Researcher: The target is acyl carrier protein from Rickettsia: MEFKIMSKVDNIEQKVIKVIADNQGKKIEEISVDSRFAEDLGVDSLSTVEIMMEIEKEFGVDVPDEEATKIKKVADVVNYIKEHKS

The starting minibinder has 93 residues: HRRLHARLLRGLPPGSADHIFAGAAYRLVVEAAEQYGLEPPLDDATRRFERSDEPPATFAHGFLSRAFPPERVDEFFARMRARAEEEARRRAQ

Predicted complex (target, then binder):
């Protein structure tokens, strides 16, 4: 297995999807990068905030509150992490 | 919603448990207002809150209880307060 060839993007997506799956009691196969929290996954506002706080903890990122309110789909989370993970 | 953010976090040291908790409450209040279209609108509720001595947590709980069962808001606040305390301890190291 070529772990060192694996991109950070692939690892980030898998971890984000797992956090969401665990929060919602869903299988990881039910969630894709293109999934929208409310429309596709049925995630309410309370759960979205919980998910984001778990993401911040998991990746060691700080998402400003105003930016957190703009996140609407899995890709938004993944892109934010890629741009701000140090 | 910039005024609401400033008012909820007013006087709280960045990185403190209270500041982290207030940020989570802000995120939820804004998202719930957008998702559920609550009355009175968030901007109107914010203006009244800004003029009052009402504690920020009391305001957020009252607003959210219009969208969620109060028991669920209680559970959320308890979890987020615990997470905020844990995160604040982590940042202090």

Where do they meet?

Modeller: Binder helix 2 lies across the target's helices, its Arg27 pairing with target Glu56 and Asp65. Binder helix 5 covers target Leu46 and Val49 and offers arginines to nearby acids. All structures and binding effects here are computed from modelled interfaces, not measured.

Each variant is compared with the template, the best design so far. Residues belong to the binder unless marked as the target's.

Researcher: What does A24L+R27K+Q35L do?

Modeller: It is predicted to be deleterious. In the template, Ala24 touches target Met53, Arg27 makes salt bridges, and Gln35 hydrogen-bonds to target Ser45. Disturbing those polar contacts may be costly, but the variant cannot be placed reliably.

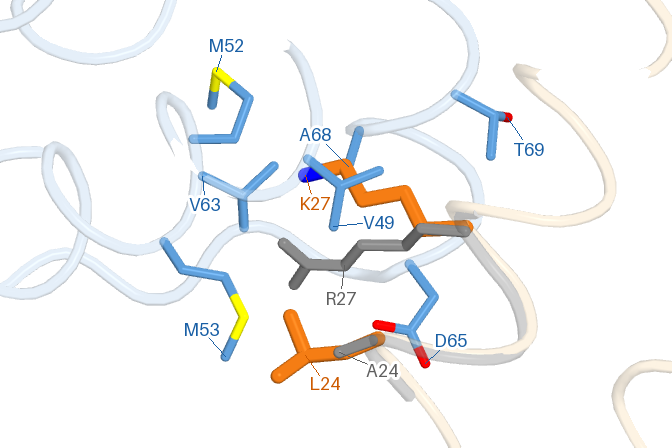
R27K and A24L overlaid on the template's pose near target Met53 and Asp65, with old side chains gray, new ones orange and target residues blue. Here and below, any dashes link polar atoms that lie close in one sampled model; a bond that most other predictions lack is treated as absent in the text.

Researcher: And A24E+L28K+E31K?

Modeller: This is computed to be unfavorable. Its placement is uncertain, though it puts charges where Ala24 and Leu28 meet target Met53, Leu46 and Val49, a plausible mismatch with that nonpolar surface.

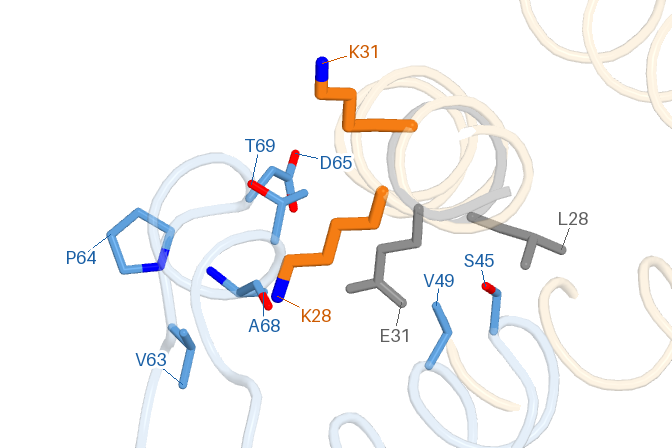
L28K and E31K overlaid on the template's pose near target Ser45, Val49 and Thr69.

Researcher: What about Y26A+Q35H+F68Y?

Modeller: The combination is predicted to be deleterious. Alanine removes the ring lying against target Asp65 and Glu66, but without a dependable structure, the cause stays open.

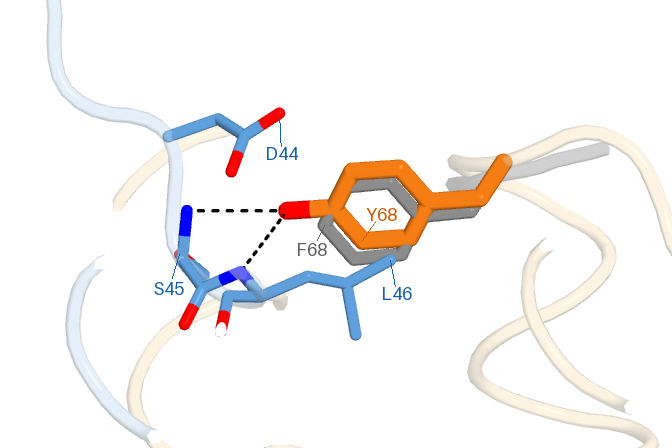
F68Y beside target Asp44, Ser45 and Leu46.

Researcher: How does Y36R+M80V+R91W fare?

Modeller: It is predicted to be neutral. Val80 settles against target Met53, while positions 36 and 91 lose only glancing contacts. The starting design remains the template.

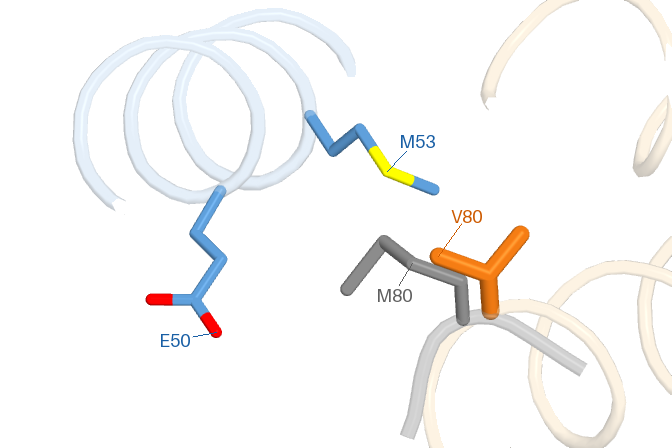
M80V near target Glu50 and Met53.

Researcher: And A24Y alone?

Modeller: That substitution is computed to be favorable and enters the template. Tyrosine meets target Met53 as alanine does, probably covering more of its nonpolar side chain. Elsewhere, Glu31 gains a salt bridge to target Lys72.

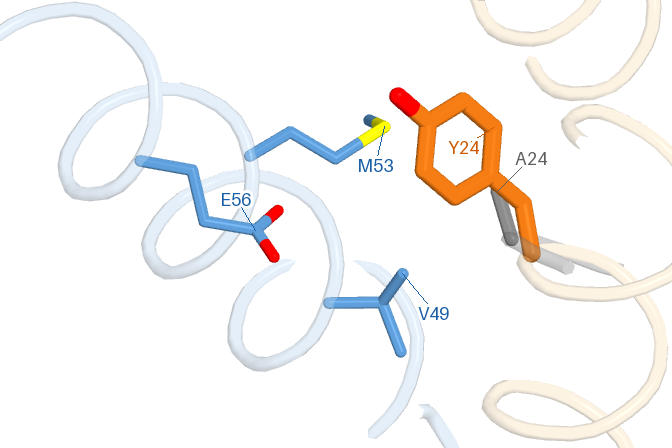
A24Y with target Val49, Met53 and Glu56.

Researcher: What comes of L28A+F68I+F76S?

Modeller: It is predicted to be strongly beneficial, and all three carry forward. Ala28 trades packing against target Leu46 and Val49 for a backbone hydrogen bond to target Ser45. Ile68 and Ser76 still touch target Leu46, and the serine hydrogen-bonds to target Glu50. Smaller side chains may let the helices seat better, though no single substitution can be credited.

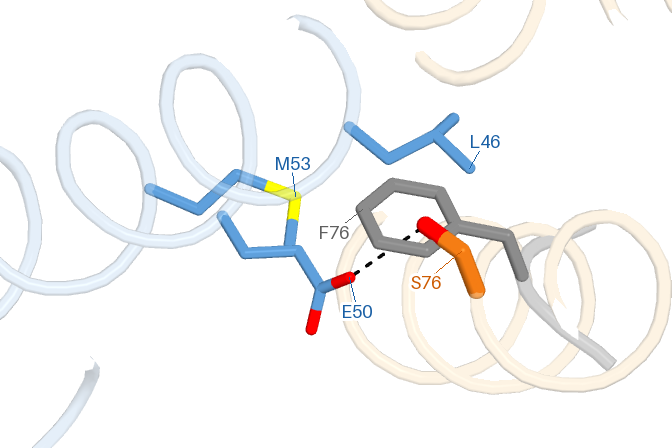
F76S among target Leu46, Glu50 and Met53.

Researcher: And R72N?

Modeller: The change is computed to be unfavorable. Arg72 pairs with target Asp44, hydrogen-bonds to target Ser47 and rests on target Leu46. Asparagine only grazes that leucine, apparently lacking the reach and charge to do more.

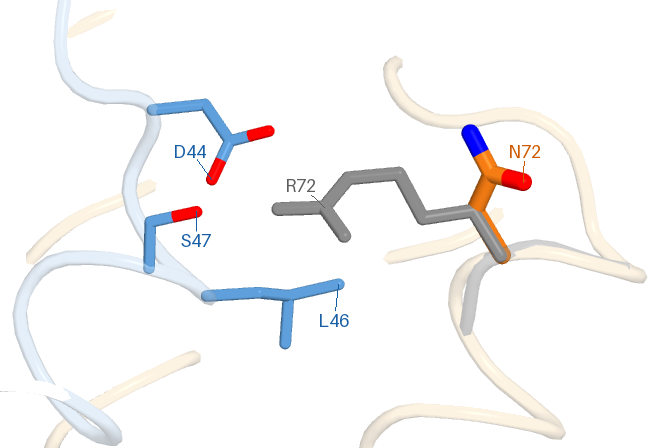
R72N beside target Asp44, Leu46 and Ser47.

Researcher: What about A28R+E31D+E34F?

Modeller: This variant is predicted to be strongly deleterious. Its geometry is unresolved, but arginine may crowd the spot by target Ser45, and both glutamates that pair with target Lys72 are altered.

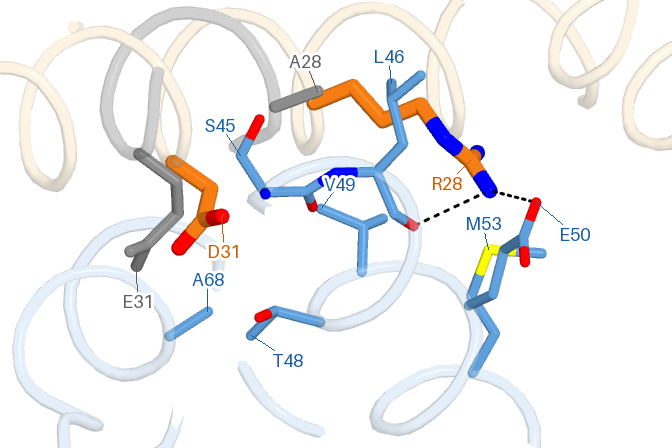
E31D and A28R near target Ser45, Thr48 and Val49.

Researcher: How does E31L+I68F+V73I compare?

Modeller: It is computed to be favorable and becomes the template. Leu31 gives up the salt bridge to target Lys72 but lies against target Ser45, Thr48 and Thr69, where the threonine methyl groups may suit it. The restored Phe68 reaches target Asp44 as well as Leu46, while Ile73 stays peripheral. Arg72 also gains a salt bridge to target Glu50, so several things could contribute.

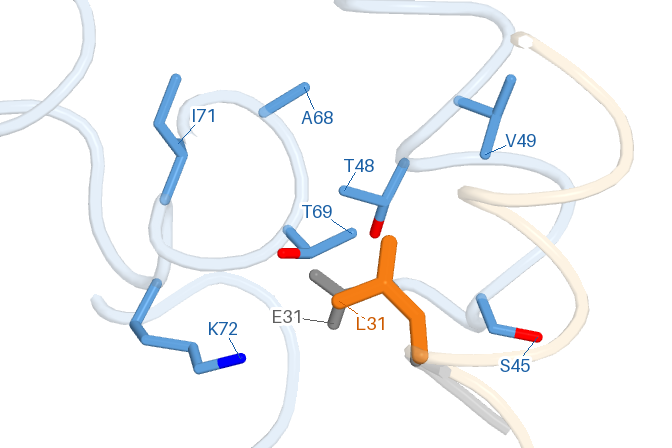
E31L with target Ser45, Thr48, Thr69 and Lys72.

Researcher: And Y26R+L31I+S76K?

Modeller: Together they are predicted to be strongly deleterious. Arg26 and Lys76 form salt bridges with target Asp65 and Glu50, respectively. However, position 26 lets go of target Glu66 and Thr69, Ile31 misses both target threonines, and Arg27 loses packing too. The added charge pairs seem a poor exchange for that fit.

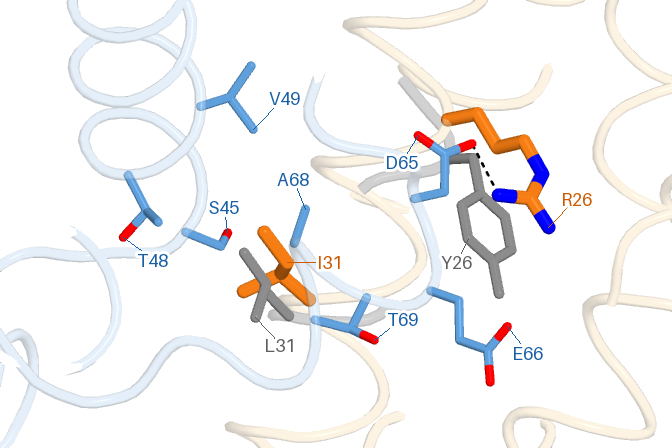
L31I and Y26R near target Thr48, Asp65, Glu66 and Thr69.

Researcher: What does E34D+F68Y+P70A do?

Modeller: Its effect is predicted to be neutral, so the template stands. Asp34 preserves the salt bridge to target Lys72, and position 70 makes no lasting contact either way. Tyr68 adds hydrogen bonds to target Ser45 without an evident net gain.

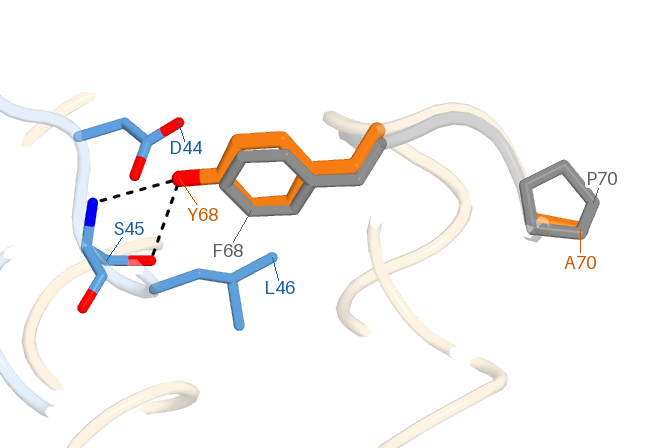
F68Y and P70A with target Asp44, Ser45 and Leu46.

Researcher: And G23N+A32E+R83Y?

Modeller: That set is computed to be highly unfavorable. Asn23 moves against target Asp65, while Tyr26 loses target Glu66 and Thr69. Tyr83 keeps target Met53 but not Lys57, and Glu32 only brushes target Ser45. The disturbance of Tyr26 may contribute, but the cause is not isolated.

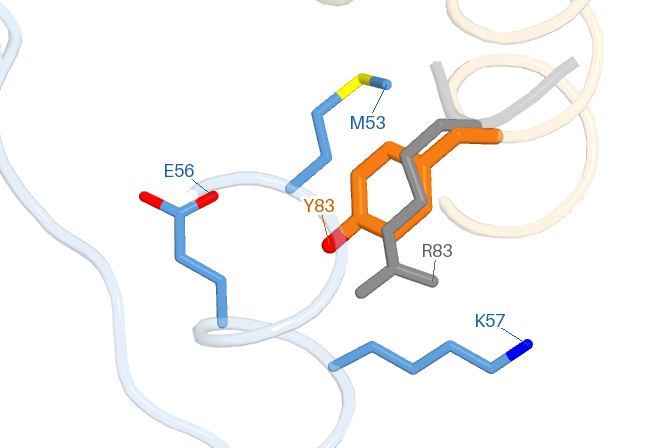
R83Y beside target Met53, Glu56 and Lys57.

Researcher: What about E34Y?

Modeller: It is predicted to be neutral and is not kept. Packing against target Lys72 replaces the salt bridge to it, suggesting that either interaction serves.

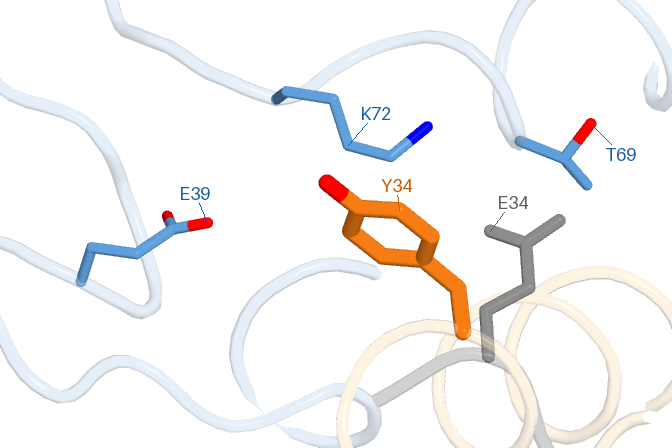
E34Y near target Glu39, Thr69 and Lys72.

Researcher: How does G23R+L31G+F68L fare?

Modeller: Overall, the variant is computed to be neutral. Arg23 gains salt bridges to target Asp62 and Asp65, and Leu68 keeps phenylalanine's contacts. Meanwhile, Gly31 sheds leucine's packing and Tyr26 loses target Glu66. Gains and losses may cancel.

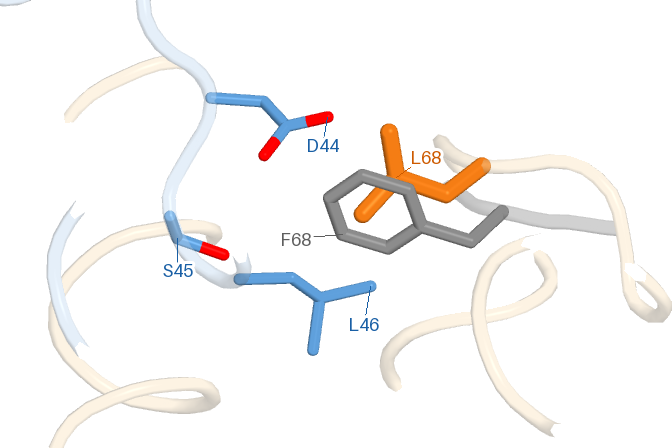
F68L beside target Asp44, Ser45 and Leu46.

Researcher: And G23Y+R72E+R91Y?

Modeller: This one is predicted to be strongly deleterious. Replacing the arginines removes salt bridges to target Asp44, Glu50 and Asp62. Tyr23 hydrogen-bonds to the backbone of target Val63, but Tyr26 loses target Glu66. Reduced attraction to this acidic surface could be part of the cost.

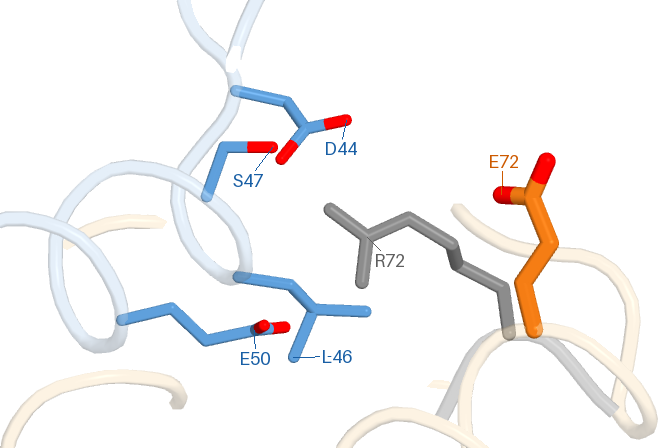
R72E with target Asp44, Leu46, Ser47 and Glu50.

Researcher: What about L31G+P41E+R72E?

Modeller: It is predicted to be neutral. Glu72 again lacks arginine's salt bridges and sits near the like charge of target Asp44, Gly31 loses packing, and Glu41 makes no stable contact. Ala28 and Ala32 gain backbone hydrogen bonds to target Ser45, perhaps because glycine allows a closer approach. The contacts do not fully explain this tolerance, but Arg72 is evidently dispensable in some settings.

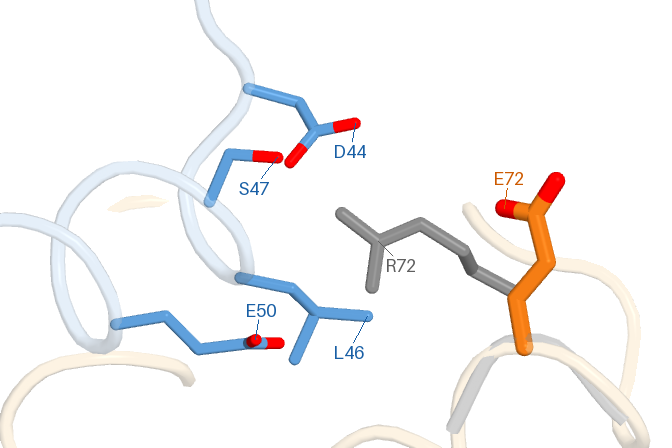
R72E near target Asp44, Leu46, Ser47 and Glu50.

Researcher: And L9I?

Modeller: The substitution is computed to be neutral. Leu9 only skims target Asp65 and isoleucine makes no persistent contact, so little changes at the interface.

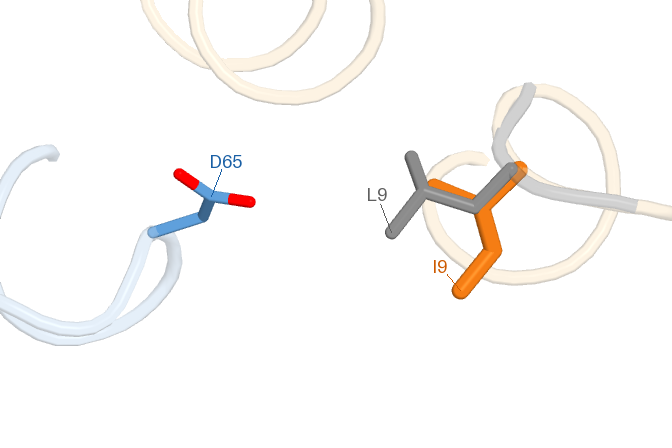
L9I with target Asp65.

Researcher: Which design ranks highest overall?

Modeller: The template carrying A24Y+L28A+E31L+V73I+F76S, with Phe68 as at the start. It is computed to be far more favorable than the starting design, and its interface is modelled with confidence.

Its sequence is: HRRLHARLLRGLPPGSADHIFAGYAYRAVVLAAEQYGLEPPLDDATRRFERSDEPPATFAHGFLSRAFPPERIDESFARMRARAEEEARRRAQ

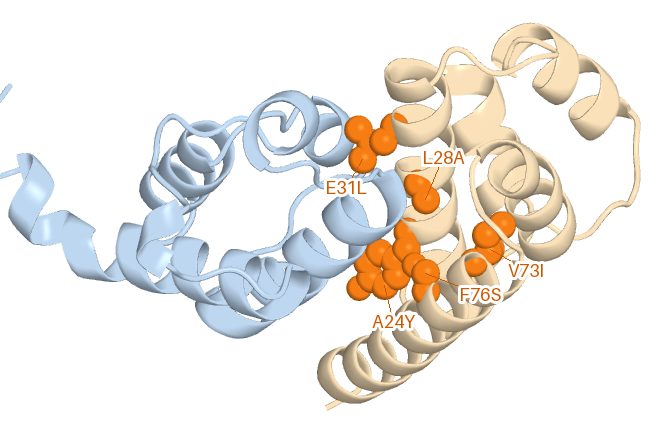
The final complex, with the target pale blue, the binder pale orange and side chains differing from the start as orange spheres.

Researcher: What does this target want from a binder?

Modeller: On helix 2, the predictions favor Tyr24 against target Met53, Tyr26 across target Asp65, Glu66 and Thr69, and Arg27 between target Glu56 and Asp65. They also favor small Ala28 and nonpolar Leu31 near target Ser45, and small, polar Ser76 on helix 5 by target Glu50, though that evidence comes from combinations.

Around target Leu46, they favor a hydrophobic or aromatic residue at 68, with Arg72 reaching the neighboring acids. Position 34 accepts an acid or tyrosine against target Lys72.

Long charged residues at 28, replacement of Tyr26 or Arg27, and lysine at 76 appear only in combinations predicted to be deleterious, so they are best avoided. Asparagine at 72 is computed to be unfavorable on its own. Although the site is acidic, the predictions do not reward extra salt bridges that come at the expense of existing packing.